# Fitting an antibody to the acidic and aromatic face of a Moraxella protein

A surface that mixes aromatic rings with acidic side chains asks two things of a binder. The rings offer places to pack, but covering them risks stripping water from nearby carboxylates, which then need new partners. The target here, a DUF4298 domain-containing protein from Moraxella, presents this mixture across its helices and loops. All the structures and binding effects described below were predicted by computation, and none was measured.

Target sequence: MQQKISHYQALYREWLALQADNDKLMANLHRQNAITDELSAFYFNHHGQSDWQRYYEALENGADVDLTTDGEYSVMSQDTLWDMFCDERAFYERLSKFAQNRLHDLNNK

Starting antibody Fv: VH: QVQLVQSGAEVKKPGASVKVSCKASGYTFTSPAMNWVRQAPGQGLEWIGVIYINRNITWLDQKFKDRVTITVDKSTSTAYMELSSLRSEDTAVYYCARSKNSPLGLKYWGQGTLVTVSS VL: EIVLTQSPATLSLSPGERATLSCRASESLDSNEWIIFNWFQQKPGQPPKLLIHATSNLASGVPSRFSGSGSGTDFTLTISSLEPEDFAVYFCQQFSVSSATFGGGTKVEIK

Predicted structure:
């Protein structure tokens, strides 16, 4: 009796500790979503040329702009932001599938 | 200059598979996404899917999800599209296409590969 | 899934006339900021050629007689004065990181 109760108590304690990490993850995702929205407004334009496209053409034509980074790829390179949007789409597709699979498992217990 | 050269025409029977190749030159093969599009005779264009080579991410249109496999061979700068369980309605010209970067659209196209499915 | 419906299916015109081609999306494209709307030209025996990207931006080397406009569900390609080389099939496209859809095409033919 005591040994089993202690085991399940330790599992519950671990479950609660992991929940705090999950709350932090959700806050990070909200911040990433806000950043993506701002970057997408810079990168895309439904009605013409975006600011990103206009700046990219200026750089190709020799505009003198400091593109120094802290080691990450420049947002003005051809692939950086498109790849970021690709990565975000793929991440949310994986997360959605994870959630659907868990709910399926719970509904069939 | 950017070139996409596809494999030659193929004749297949229903139920078989076909693998179309697209050899790229004149740019960094792994940087841009590679798209596949087909066109049945006298018909419109139909998007099949895309592969992001450096990211190892593939998306397929839902109607091809179970029958198409897109692969790459980086050593030869060649992309492949394999369509299985062929039917007569799969008779089409198959194109590979890429953008320079994708708000700029699909600028570079292969010459097309005619696949004919007949008994 | 987004469906693009082009009209008319065939447009019979003479050189020098204005051509107006329509493309309608089954849902507003403005609600998904990552979707780009494009136009392609295709001549017999050739792959498609990109004409316009992001609704109104001419691709490199495309003559200024071509213009694009639209928003939401309704998009238009205009050729201000048809040249002999403009008699071809035109396709609209919605395009994103993970998908694309083409319209059924509009054939512009000599009257």
């Amino acid at each position: 009796m005591q040994q089993k109760i202690s085991h399940y108590q330790a599992l519950y304690r671990e479950w609660l500790a992991l929940q705090a990490d999950n709350d932090k993850l959700m806050a990070n995702l909200h911040r990433q979503n806000a950043i993506t929205d701002e970057l997408s407004a810079f990168y895309f334009n439904h009605h013409g040329q975006s600011d990103w496209q206009r700046y990219y053409e200026a750089l190709e034509n020799g505009a003198d702009v400091d593109l120094t980074t802290d080691g990450e790829y420049s947002v003005m390179s051809q692939d950086t932001l498109w790849d970021m949007f690709c990565d975000e789409r793929a991440f949310y597709e994986r997360l959605s599938k994870f959630a659907q699979n868990r709910l399926h498992d719970l509904n069939n217990k | 200059q950017v070139q996409l050269v596809q494999s030659g025409a193929e004749v297949k029977k229903p139920g078989a598979s076909v693998k179309v190749s697209c050899k790229a030159s004149g740019y960094t093969f792994t940087s841009p996404a590679m798209n596949w599009v087909r066109q049945a005779p006298g018909q419109g264009l139909e998007w099949i899917g895309v592969i992001y080579i450096n990211r190892n991410i593939t998306w397929l249109d839902q109607k091809f999800k179970d029958r198409v496999t897109i692969t790459v061979d980086k050593s030869t700068s060649t992309a492949y599209m394999e369509l299985s369980s062929l039917r007569s309605e799969d008779t089409a010209v198959y194109y590979c296409a890429r953008s320079k970067n994708s708000p700029l659209g699909l600028k570079y196209w292969g010459q097309g590969t005619l696949v004919t499915v007949s008994s | 899934e987004i469906v693009l419906t082009q009209s008319p299916a065939t447009l019979s015109l003479s050189p020098g006339e204005r051509a107006t081609l329509s493309c309608r999306a089954s849902e507003s494209l403005d609600s998904n900021e990552w979707i780009i709307f494009n136009w392609f030209q295709q001549k017999p025996g050739q792959p498609p050629k990109l004409l316009i990207h992001a609704t109104s931006n001419l691709a490199s080397g495309v003559p200024s007689r071509f213009s694009g406009s639209g928003s939401g569900t309704d998009f238009t390609l205009t050729i201000s004065s048809l040249e002999p080389e403009d008699f071809a099939v035109y396709f609209c496209q919605q395009f994103s990181v993970s998908s694309a859809t083409f319209g059924g095409g509009t054939k512009v033919e000599i009257k």

Numbering runs sequentially along each chain. Antibody residues are labelled heavy or light, and all others belong to the target.

At the start, heavy Tyr52, heavy Ser102, light Phe95 and light Val97 gathered around the target's Trp82. Heavy CDR2 lay along the helix from there to Glu93, while light CDR1 and CDR2 met the loop from Phe44 to Gln49.

## The light chain and heavy CDR2

Step 1 tried light His53Leu/Val97Trp/Ser98Glu, and computed binding went down sharply. Light Val97 had rested against Trp82, Cys86 and Arg89, whereas the other two residues only grazed the target. Tryptophan may have been too bulky there, but the variant could not be placed reliably enough to tell.

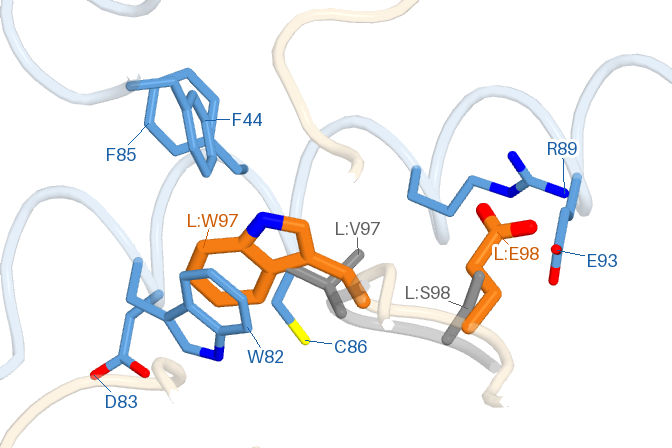
Light Val97Trp/Ser98Glu laid onto the earlier pose near Trp82, Cys86 and Arg89, with old side chains gray, new ones orange and target residues blue. Each close-up shows one of several predicted models, with close polar atoms joined by dashes; some don't hold up in repeat predictions, and the text doesn't count them.

Step 2 combined heavy Trp59Thr with light Asn57Tyr/Val97Trp, for a large predicted loss. Heavy Trp59 had covered Cys86, Arg89 and Ala90 and hydrogen-bonded to Glu93, while light Asn57 had bonded to the backbone of Gly48 and Gln49. With no dependable pose, the damage could not be assigned to any one substitution.

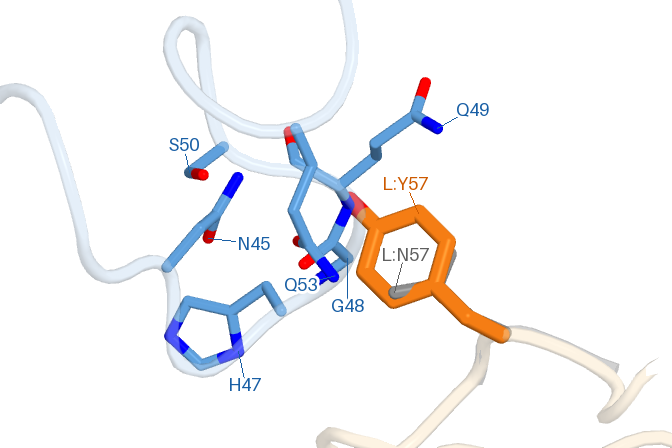
Light Asn57Tyr laid onto the earlier pose beside Gly48 and Gln49.

In step 3, heavy Trp59Leu with light Glu33Tyr/Ser56Lys was predicted to destabilize the complex greatly. Both light positions had been marginal contacts, which casts suspicion on the loss of the heavy-chain indole, although the new arrangement was uncertain.

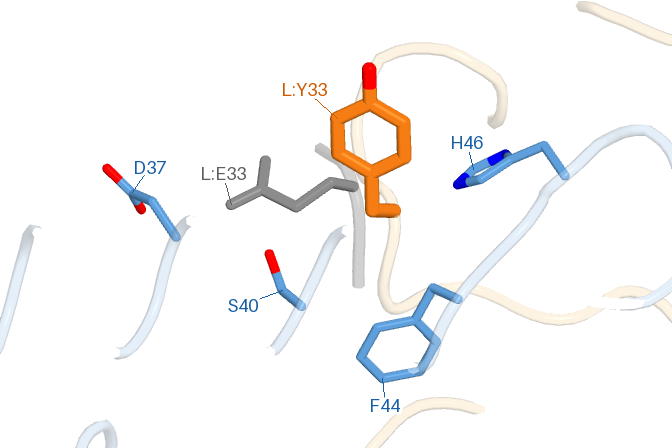
Light Glu33Tyr near Asp37, Ser40, Phe44 and His46.

Step 4 made light Ile35Tyr/Phe95Glu/Val97Phe, and predicted affinity decreased steeply. Light Ile35 had bonded to His46 through its backbone, and the other two had lain against Trp82. No trustworthy pose emerged, but a carboxylate and extra bulk plausibly fitted that nonpolar patch badly.

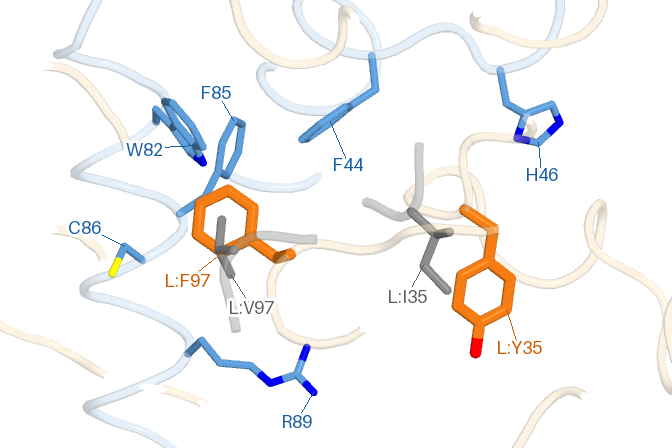
Light Val97Phe/Ile35Tyr with Phe44, His46, Trp82 and Cys86.

Step 5, heavy Ile57Trp/Ser102Pro with light Leu29Pro, gave a predicted loss. Heavy Trp57 kept the contacts with Cys86 and Ala90 and added Asp87, heavy Pro102 left Trp82 for Trp52 and Tyr56, and light Pro29 stayed peripheral. Covering an acid with a ring or stiffening heavy CDR3 could each have carried a cost.

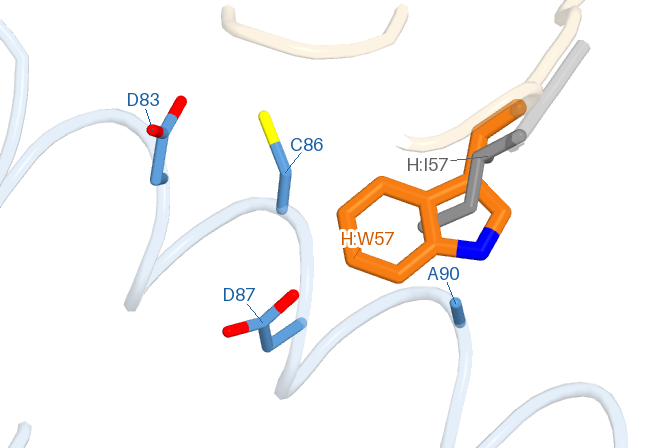
Heavy Ile57Trp beside Cys86, Asp87 and Ala90.

With heavy Trp59Ile and light Glu33Leu in step 6, computed binding went far down. The complex could not be modelled with confidence, as with the earlier replacements of heavy Trp59. Threonine, leucine and isoleucine all lack its broad ring, a likely problem, though none was tested alone.

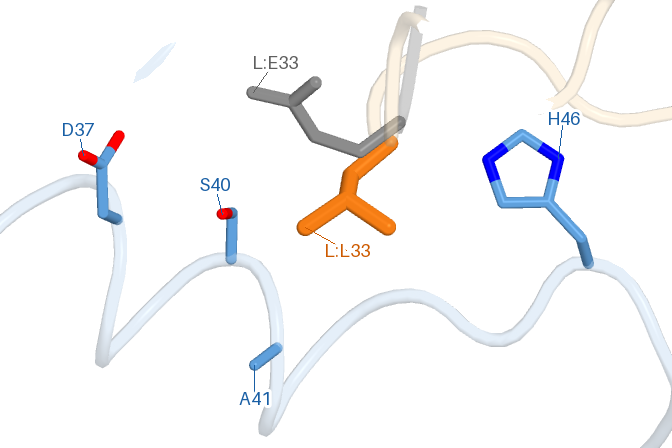
Light Glu33Leu near Asp37, Ser40 and His46.

## Heavy CDR3 and the aromatic cluster

Step 7, still working from the starting design, introduced heavy Pro103Val and light Glu33Pro, and predicted affinity increased. Heavy Pro103 had touched Tyr43 and Gln53, whereas valine nestled among Tyr43, Phe44, Trp52 and Trp82, a natural setting for a branched hydrocarbon. Light Pro33 gained a backbone hydrogen bond to His46. Elsewhere, heavy Tyr27 bonded to Gln78 and light Trp34 to Ser40. Both substitutions were kept.

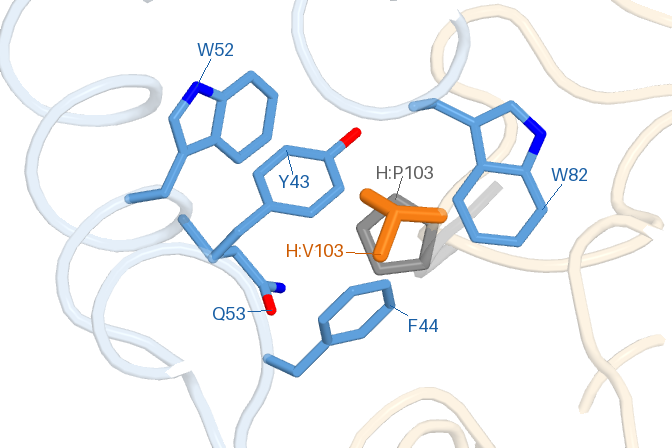
Heavy Pro103Val among Tyr43, Phe44, Trp52 and Trp82.

Step 8 brought heavy Lys100Asp/Asn101Gly/Leu104Gln and a predicted gain. Heavy Asn101 had leaned on Trp52, Tyr56 and Gln78, while glycine bonded through its backbone to Tyr43 and Asp79, perhaps helped by its flexibility. Heavy Gln104 traded leucine's contact with Gln53 for packing against Tyr43, Phe44 and Trp82, plus a hydrogen bond to the Tyr43 backbone. Heavy position 100 stayed against Gln78.

Heavy Ser102 shifted from Asp79 toward Trp52, Gln53 and Tyr56, and heavy Asn54 lost a bond to Asp83. This became the best design so far.

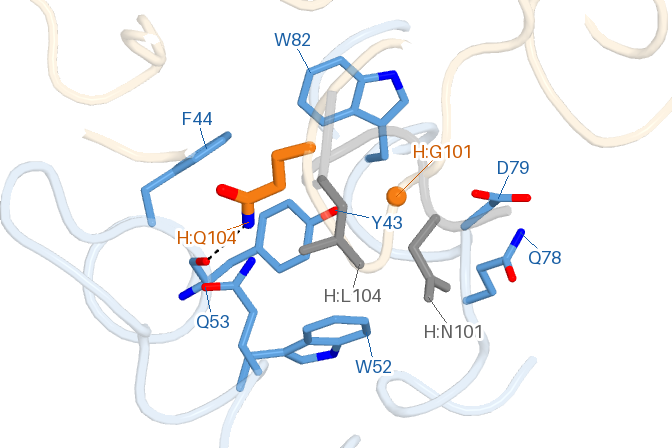
Heavy Asn101Gly/Leu104Gln with Tyr43, Phe44, Asp79 and Trp82.

## Light CDR1 and the surroundings of Trp82

Step 9 paired heavy Ala33Gly with light Trp34Arg/Phe95Leu, and computed binding stayed about level. Light Arg34 gave up tryptophan's contacts with Thr36 and Ser40, kept Phe44 and Phe85, and formed salt bridges with Asp37 and Glu88. Light Leu95 lost hold of Trp82, and heavy position 33 had no lasting contact either way. A gain and a loss may have cancelled, and the variant was set aside.

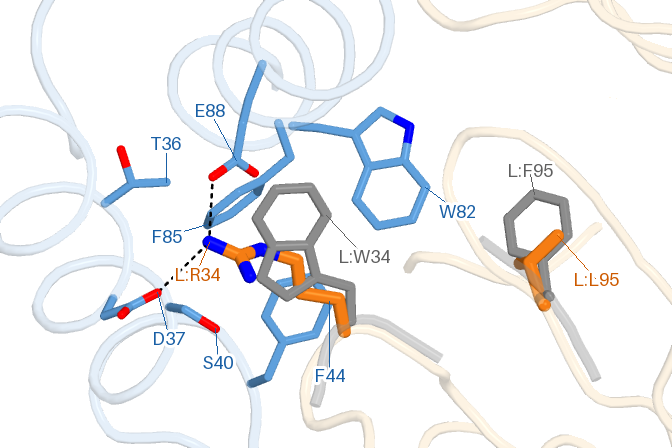
Light Trp34Arg/Phe95Leu with Asp37, Phe44, Trp82 and Glu88.

In step 10, heavy Pro32His/Ser99Thr with light Trp34Arg was predicted to stabilize the complex. The arginine made the same salt bridges, this time with light Phe95 intact. The two heavy positions had scarcely reached the target, but now heavy His32 met Gln78 and hydrogen-bonded to Asp79, and heavy Thr99 pressed against Trp82, probably through its extra methyl group. All three were carried forward, their separate shares unknown.

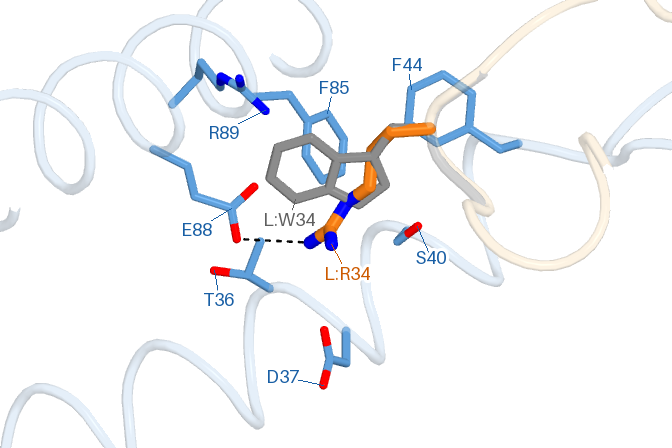
Light Trp34Arg among Asp37, Phe44, Phe85 and Glu88.

Light Asp30Leu/Asn32Ser, in step 11, left predicted affinity essentially unchanged. Light position 30 still only skimmed His46 and His47. Light position 32 kept its bond to His46, which uses the backbone and so presumably depended little on the side chain. Neither substitution was retained.

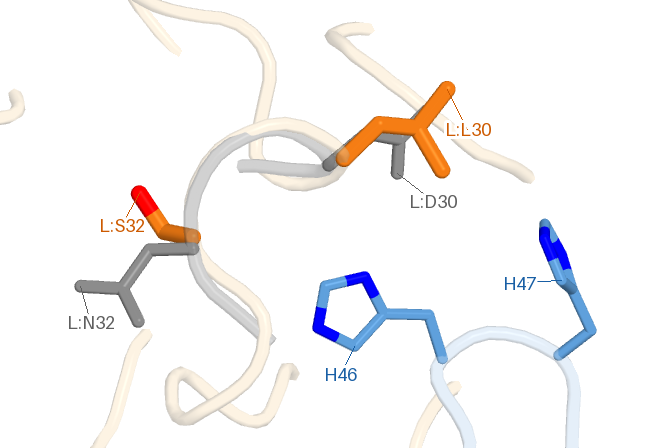
Light Asp30Leu/Asn32Ser beside His46 and His47.

Step 12 tested heavy Tyr52Arg with light Arg34Lys/Ser56Thr, and computed binding went down. Heavy Arg52 gained salt bridges with Asp83 and Asp87 but surrendered tyrosine's packing and hydrogen bond with Trp82, while heavy Arg55 lost Asp83. The arginines may have competed for that acid. Light Lys34 paired with Glu88 but not Asp37, and light Thr56 lacked serine's bond to the His47 backbone.

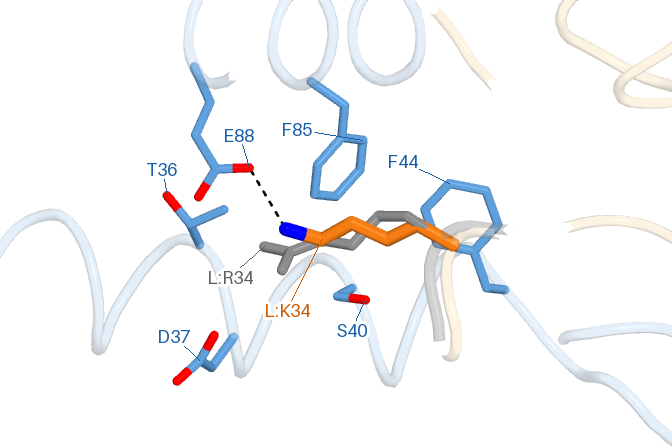
Light Arg34Lys with Asp37, Phe44, Phe85 and Glu88.

## The heavy loops and their neighbours

Step 13, heavy Ser102Ile with light Pro33Ile/Asn57Thr, produced a predicted loss. Heavy Ile102 left Tyr56 and reached Tyr43 and Phe44, and light Ile33 engaged Phe44 and His46. However, light Thr57 lost asparagine's bonds to the backbone of Gly48 and Gln49, and heavy Tyr52 no longer packed against Trp82. The added nonpolar contact apparently did not make up for this.

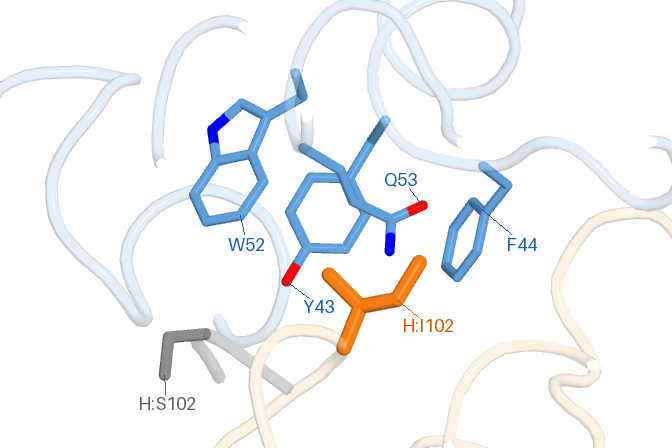
Heavy Ser102Ile near Tyr43, Phe44, Trp52 and Gln53, with the old binder laid onto the new pose.

After heavy Ala33Gly/Thr99Ile and light Ser96Thr in step 14, predicted affinity decreased. The substituted positions explain little, since their contacts hardly changed and heavy Ile99 still met Trp82. The cost may have been indirect: although light Ile36 gained packing against Trp82, heavy Tyr52 lost it, and heavy Arg55 stopped packing against Asp87.

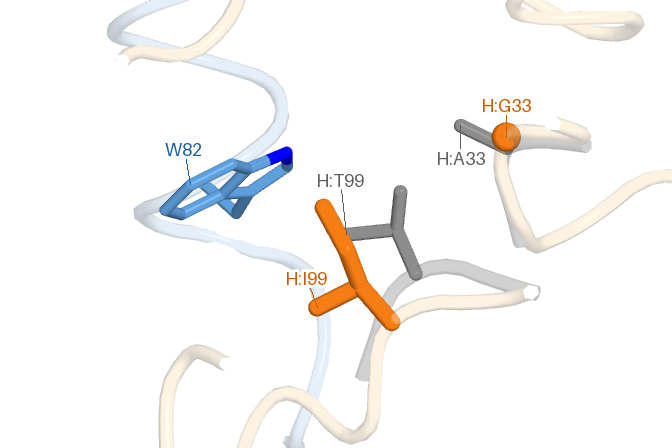
Heavy Ala33Gly/Thr99Ile with Trp82.

Step 15 made heavy Thr99Ser/Asp100Phe/Gly101Glu, a large predicted loss. Heavy Phe100 removed a negative charge close to Asp79 and settled against Tyr43 and Trp82, both seemingly useful changes. Yet heavy Glu101 touched Gln78 in place of glycine's backbone bonds to Tyr43 and Asp79, and heavy positions 99 and 52 both lost their packing against Trp82. The loop's fit probably mattered more than the added ring.

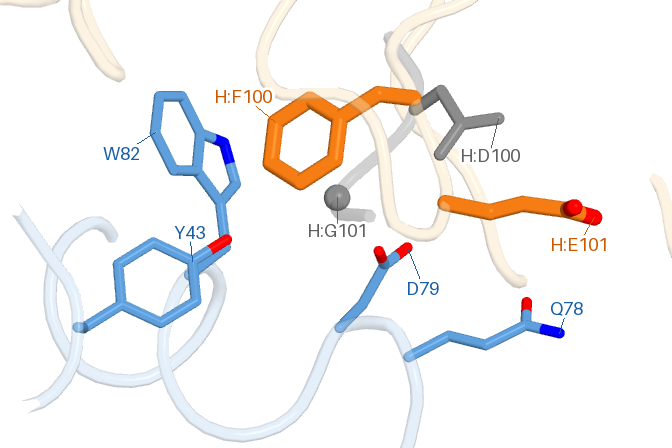
Heavy Asp100Phe/Gly101Glu near Tyr43, Gln78, Asp79 and Trp82, with the old binder laid onto the new pose.

In step 16, heavy Arg55Tyr/Thr99Ser was predicted to destabilize the complex severely. Heavy Tyr55 still lay against Asp83 and Asp87 but could not form salt bridges, likely leaving those acids covered without a countercharge. Heavy Ser99 again fell away from Trp82, and heavy Tyr52, Ile57 and Ser102 also lost packing, so charge may be only part of the explanation.

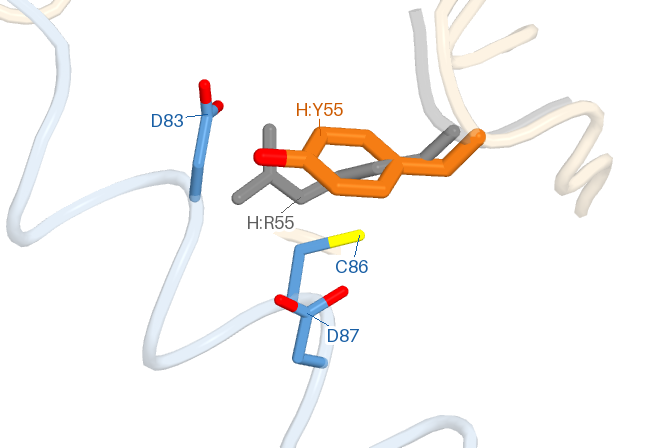
Heavy Arg55Tyr beside Asp83, Cys86 and Asp87.

## The whole interface

The best design overall came from step 10, with a large predicted gain over the start and a confidently modelled interface. It carried heavy Pro32His/Ser99Thr/Lys100Asp/Asn101Gly/Pro103Val/Leu104Gln and light Glu33Pro/Trp34Arg.

Final antibody Fv: VH: QVQLVQSGAEVKKPGASVKVSCKASGYTFTSHAMNWVRQAPGQGLEWIGVIYINRNITWLDQKFKDRVTITVDKSTSTAYMELSSLRSEDTAVYYCARTDGSVQGLKYWGQGTLVTVSS VL: EIVLTQSPATLSLSPGERATLSCRASESLDSNPRIIFNWFQQKPGQPPKLLIHATSNLASGVPSRFSGSGSGTDFTLTISSLEPEDFAVYFCQQFSVSSATFGGGTKVEIK

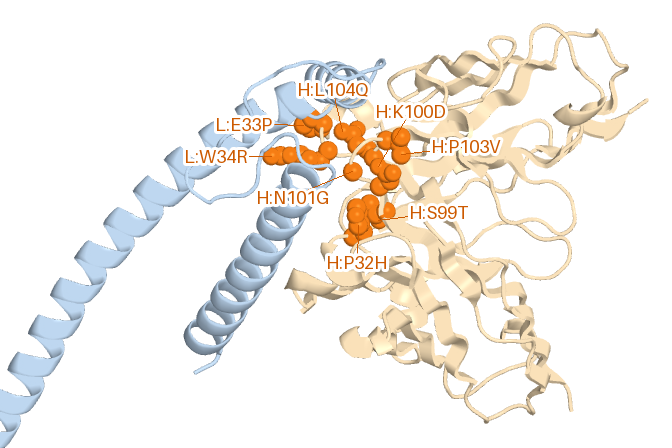
The final complex, with the target pale blue, the binder pale orange and side chains that differ from the start as orange spheres.

Because substitutions always came in groups, the preferences of single positions remain inferences. Around Trp82, the predictions favor aromatic rings at heavy 52 and light 95, with compact branched side chains such as heavy Thr99 and light Val97. Heavy Ile57 and the broad ring of heavy Trp59 extend that packing along the helix.

For the acids, they favor arginine at heavy 55, facing Asp83 and Asp87, and at light 34, facing Asp37 and Glu88. Elsewhere they favor hydrogen bonding, from heavy His32, Gly101 and Gln104 around Tyr43 and Asp79, and from the small polar side chains of light Thr55, Ser56 and Asn57 along the backbone from His46 to Gln49.

Light positions 30 and 32 appear more tolerant. The predictions argue against large aromatics at light 97, smaller residues at heavy 59, and any new packing bought at the price of salt bridges, backbone hydrogen bonds or the close fit around Trp82.